The starting design was a 116-residue nanobody against a Pseudomonas antibiotic biosynthesis monooxygenase, or possibly one domain of it. Every structure and every effect on binding here was computed, not measured.

Target: MTIEQHLSCRARPGHEVATGTLLRRLAQVTRRAPGCLGCHLQAPSEATGAWRLTGLWISPEALWAASERPSPWLDELLREHCMTLRASTATLSRDARPAA

Starting nanobody: QVQLQESGGGLVQAGGSLRLSCAASGNTFSIGKMGWYRQAPGKEREFVAGIIDGFPVYADSVKGRFTISRDNAKNTVYLQMNSLKPEDTAVYYCAAGEAFLPMGYWGQGTQVTVSS

Numbering runs sequentially along each chain rather than by an antibody scheme. The binder's F47, I52, V57 and M103 gathered around target W64, on a helix, while K33 hydrogen-bonded to target S67 and formed a salt bridge with E68. In CDR2, D53 lay against target T89, and F55 against I3, P60 and T91. In CDR3, F100 met target L7, L74, L85 and A87, L101 touched L74 and L78, and P102 rested on E68.

## Candidate 1

With L101->R, predicted binding improved. Leucine had touched target L74 and L78. Arginine kept L78 and formed a salt bridge with D75, and binder P102 gained contact with target P70. A long side chain with a positive tip probably suited this greasy patch bordered by an acid. The replacement was carried forward.

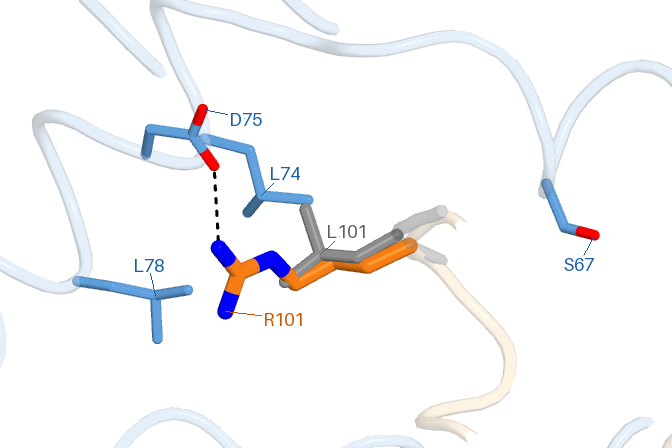
L101->R near target L74, D75 and L78, with the old side chain gray, the new one orange and target residues blue. The close-ups each come from a single predicted structure, whose polar contacts are dashed; the text goes by what most predictions agree on, which may be fewer bonds.

## Candidate 2

Following G32->F, the complex showed weaker predicted binding. Glycine had made no lasting contact, whereas the ring lay across target Q5, A87, S88 and T89. Binder F100, however, gained target Q5 and lost L85 and A87, so the new ring may have competed with it for space. The replacement was dropped.

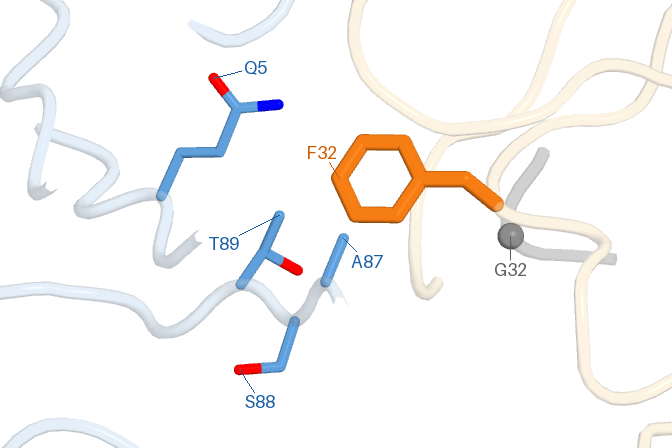
G32->F beside target Q5, A87, S88 and T89.

## Candidate 3

The expected effect of F29->L/F55->Y on affinity was about nil. Position 29 had no stable target contact either way. Tyrosine kept phenylalanine's contacts with target M1, I3 and P60, and traded packing against T91 for hydrogen bonds to it, apparently an even exchange. Neither replacement was kept.

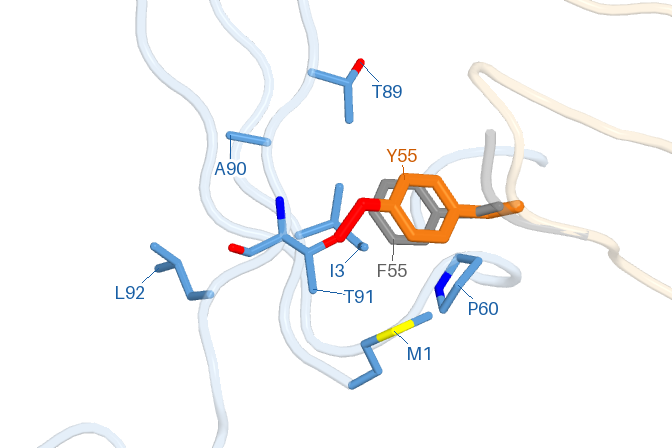
F55->Y among target M1, I3, P60 and T91.

## Candidate 4

As for G32->F/G104->D, binding was predicted to improve. F32 now covered target A87 and S88. Binder D53 gained a hydrogen bond to the target T89 backbone, E98 reached L78 and F100 reached Q5, although F100 lost L74 and L85 and K33 lost its salt bridge.

Only D104 separated this from candidate 2, yet like glycine it made no lasting target contact. Its benefit alongside F32 was presumably indirect, perhaps through the shape of CDR3. Both replacements joined R101 in the best design so far.

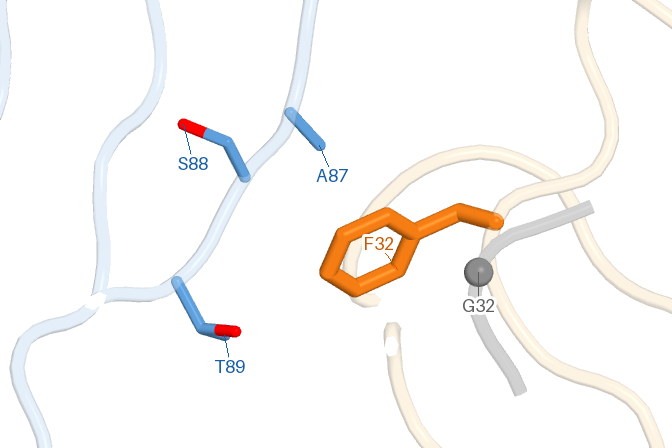
G32->F next to target A87, S88 and T89.

## Candidate 5

After I52->L/F55->L/F100->G, modelled binding was impaired. L52 kept target W64 but lost L63, and L55 held only I3 and P60, giving up M1, T89 and T91. F100 had spanned target Q5, L7, L63, A87 and T89, whereas glycine offered just a backbone hydrogen bond to S71. A new salt bridge from binder K63 to target E61 apparently could not offset so much lost packing. The set was discarded.

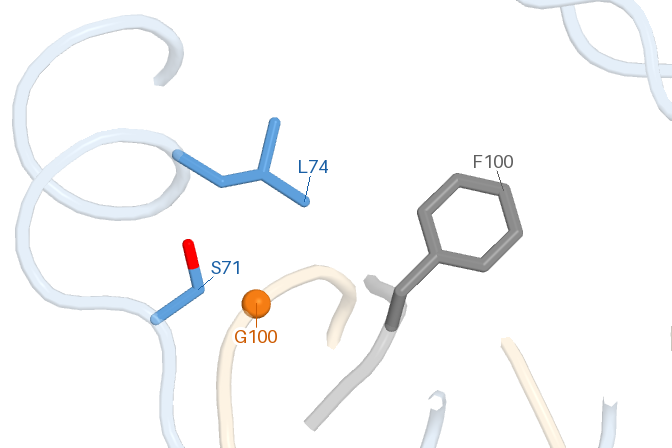
F100->G near target S71 and L74, with the old binder laid onto the new pose.

## Candidate 6

The predicted effect of M103->P/D104->G was strongly detrimental. Methionine had touched target W64, and proline did not. Position 104 remained out of contact, but binder E98 lost target L78, and F100 left L63 and A87 for L74. Restricting the backbone with proline, removing the aspartate, or both may have reshaped CDR3. Neither was kept.

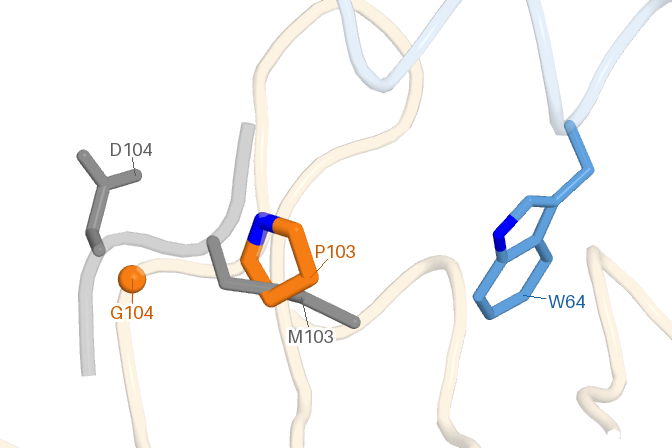
M103->P/D104->G with target W64.

## Candidate 7

With F32->A/D53->N/P102->K, predicted binding suffered badly. Alanine lost the ring's contacts with target A87 and S88. Asparagine still hydrogen-bonded to target T89, but no longer to its backbone. Proline had fitted against target E68, R69 and P70, while lysine only grazed S67 and D75. All three CDRs gave something up, so no single replacement could be blamed, and none was retained.

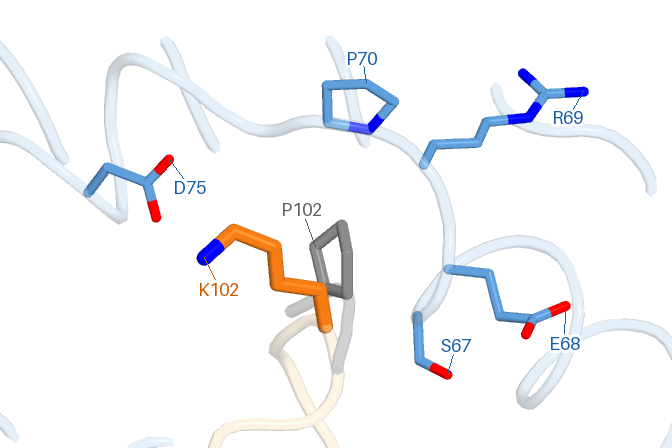
P102->K near target S67, E68, R69, P70 and D75.

## Candidate 8

Following V57->T/R101->E/P102->L, the complex fared far worse in the prediction, and no reliable binding arrangement emerged. New contacts therefore could not be read. On chemistry alone, glutamate would put a negative charge where arginine had paired with target D75, and threonine would add polarity where valine had met target P60, E61 and W64. The candidate was dropped.

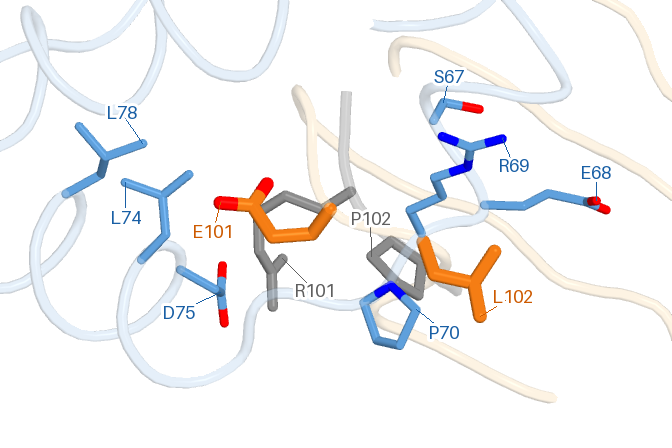
R101->E/P102->L with target E68, P70, L74, D75 and L78.

## Candidate 9

The expected effect of A99->P/P102->L was a large loss of affinity. P99 settled against target A87, which alanine had only brushed, and L102 kept E68 and P70 but lost R69. Between them, binder F100 left target L63, A87 and T89 and touched T30 instead. Changing where the loop had a proline probably redirected that ring. Both replacements were discarded.

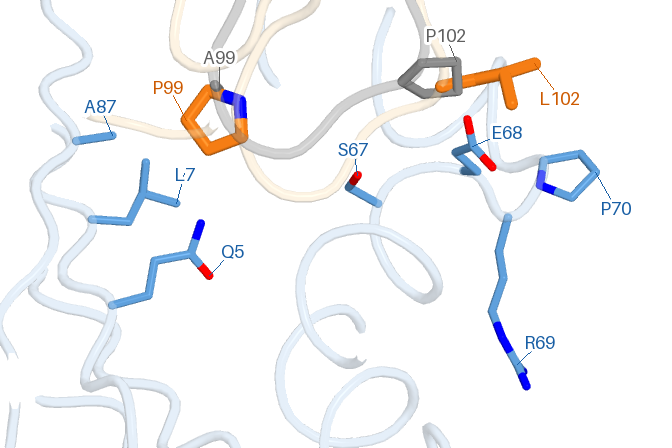
A99->P/P102->L with target E68, R69, P70 and A87.

## Candidate 10

For G50->R/P102->A, computed binding fell sharply, and the nanobody could not be placed with any certainty. G50 had sat at the very edge of target W64, so arginine may have had no room. Alanine also removed the rigid ring that had met target E68, R69 and P70. Either could have been responsible, and neither was kept.

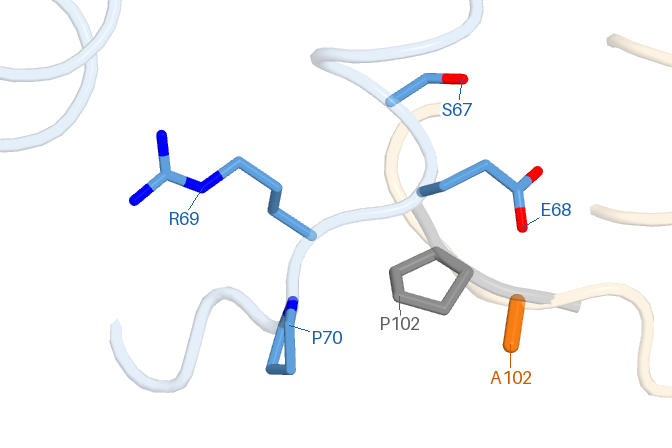
P102->A beside target E68, R69 and P70.

## Candidate 11

After R101->W/P102->K, predicted binding was much weaker. Tryptophan kept target L74 and L78 and added L7 and L26, while lysine took over the salt bridge to D75. However, position 102 lost target E68, R69 and P70, and binder F100 lost L7. Extra hydrophobic contact and a relocated charge apparently did not substitute for the arginine and proline, which stayed.

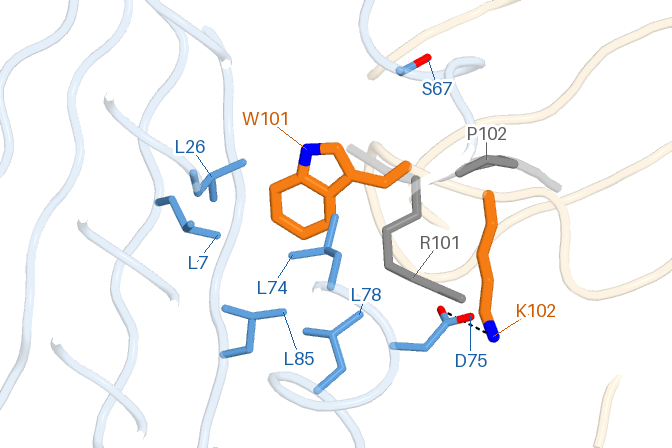
R101->W/P102->K among target L7, L26, L74, D75 and L78.

## Candidate 12

The modelled effect of F55->P/F100->M was severely detrimental. Proline kept target M1, I3 and P60 but lost T89 and T91. Methionine kept target Q5 and L63, but turned toward A66 and S67 and away from L7, A87 and T89. Binder D53 also lost a hydrogen bond to target T89. The hold on the target's strands seemed to have loosened, and the pair was dropped.

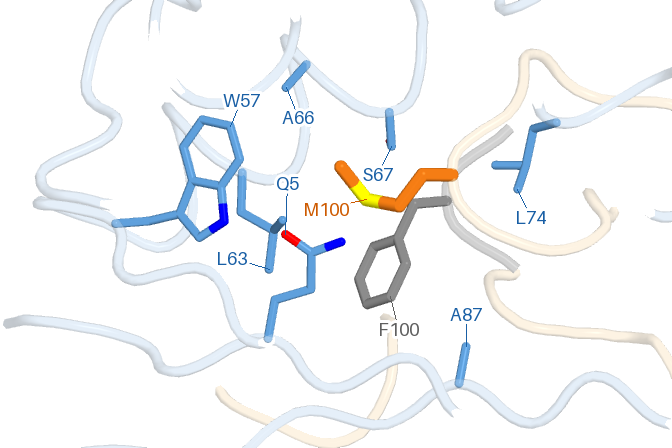
F100->M near target Q5, L63, A66, S67 and A87.

## Candidate 13

With I52->L/V57->P/F100->V, binding was predicted to suffer greatly. L52 kept target L63 and W64 and added T89, and P57 touched the same residues as valine had. The clearest loss was at 100, where valine reached only target L7 and L74. It was probably too short to span the site as phenylalanine had, although the other replacements may have contributed. None was kept.

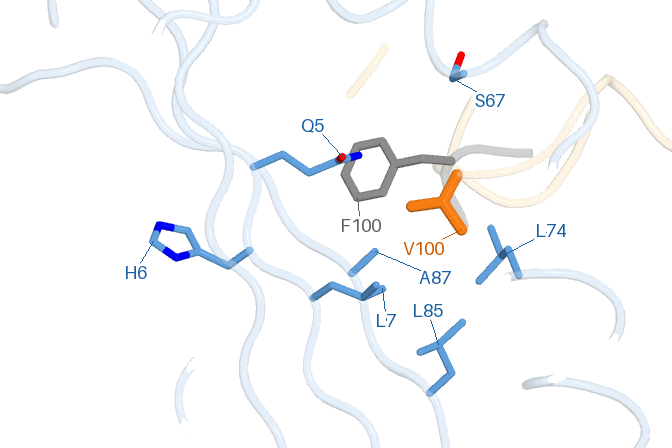
F100->V near target Q5, L7, L74 and A87.

## Candidate 14

Following F55->H/A99->G/F100->M, the complex showed heavily impaired binding in the model. Histidine lost target M1 and T91, kept I3, P60 and T89, and hydrogen-bonded to T89. G99 only skimmed target A87. M100 again moved toward target A66 and S67 at the expense of L7, A87 and T89. That repeat of candidate 12 pointed to methionine as a likely liability. The set was discarded.

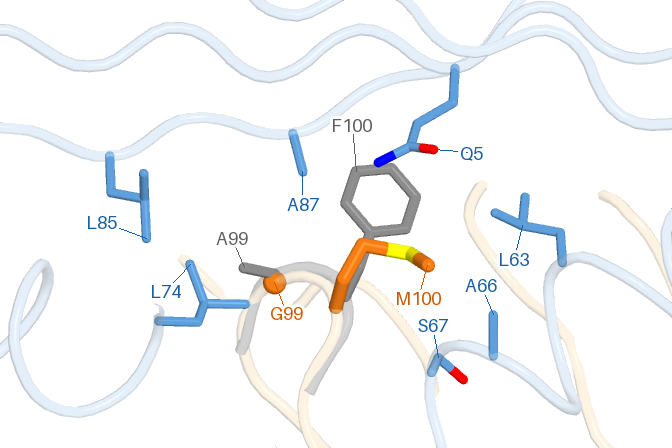
A99->G/F100->M with target Q5, L63, A66, S67 and A87.

## Candidate 15

I51->V had essentially no predicted effect on affinity. Both side chains made only glancing contact with target W64, so removing a methyl group probably changed little at the interface. The best design so far stayed as it was.

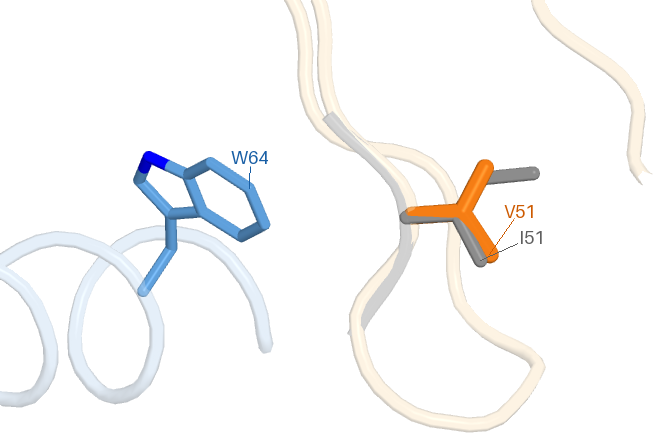
I51->V near target W64.

## Candidate 16

As for I51->T/F55->H/M103->A, predicted binding improved. T51, like isoleucine, hardly met target W64. H55 kept target I3 and P60, gave up M1 and T91, and hydrogen-bonded to T89. Alanine lost methionine's contact with target W64, and binder I52 lost L63, but K33 regained its salt bridge to E68.

These polar gains may have outweighed the lost packing, although no replacement could be credited alone. The result also suggested that losing the methionine had not by itself explained candidate 6, nor histidine candidate 14. All three replacements were carried forward.

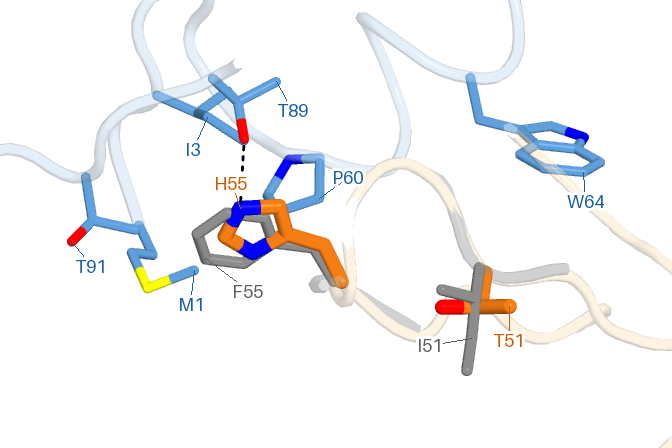
I51->T/F55->H with target I3, P60, W64 and T89.

## Candidate 17

After F32->A/D53->N, computed binding was far weaker. As in candidate 7, alanine lost target A87 and S88, and asparagine lost the hydrogen bond to the T89 backbone. Binder H55 also lost its hydrogen bond to target T89, and F100 left L63 and T89 for L74. With P102 intact this time, the pair alone proved costly, probably by loosening the contacts around that strand. It was not kept.

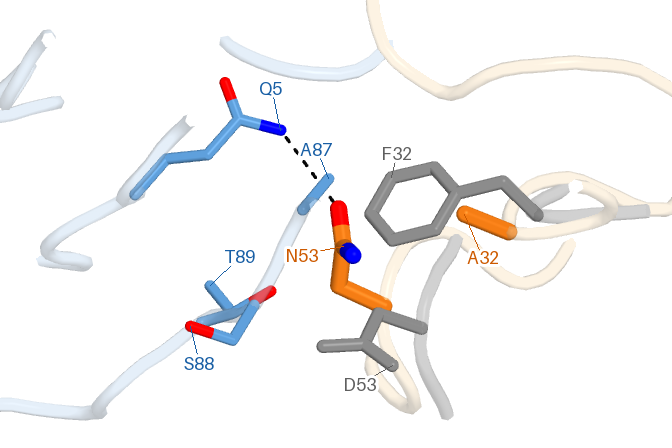
F32->A/D53->N beside target A87, S88 and T89.

## The best design and what the target favors

Candidate 16 was the best overall, carrying G32->F/I51->T/F55->H/L101->R/M103->A/G104->D. It was predicted to bind far better than the start, with a confidently modelled interface.

Final nanobody: QVQLQESGGGLVQAGGSLRLSCAASGNTFSIFKMGWYRQAPGKEREFVAGTIDGHPVYADSVKGRFTISRDNAKNTVYLQMNSLKPEDTAVYYCAAGEAFRPADYWGQGTQVTVSS

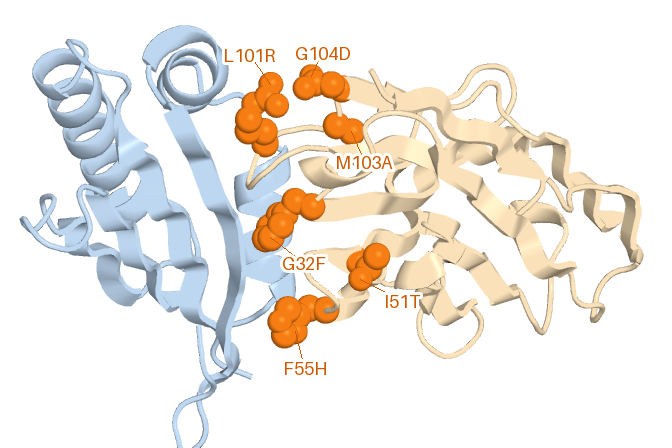
The whole final complex, with the target pale blue, the binder pale orange and side chains that differ from the start as orange spheres.

The predictions favored a binder that held the target's strands and helices together. On the strand side, that meant F100 spanning target Q5, L7, A87, T89 and helical L63, with D53 hydrogen-bonding to T89. Position 55 suited an aromatic ring against target I3 and P60, whether phenylalanine, tyrosine or histidine. F32 over target A87 and S88 was favored only in the company of D104.

On the helical side, the models kept hydrophobic F47, I52 and V57 around target W64, with K33 engaging S67 and E68, and Y37 hydrogen-bonding to E68. They favored a long, positive side chain at 101, where arginine reached target D75 while lying along L74 and L78, and a proline at 102 against target E68, R69 and P70. Positions 51 and 103 tolerated smaller residues.

The predictions argued against trading F100 for a smaller or more flexible residue, replacing P102, adding prolines to CDR3, or removing F32 and D53 together. These warnings came from combined replacements, so they are less certain for any single position.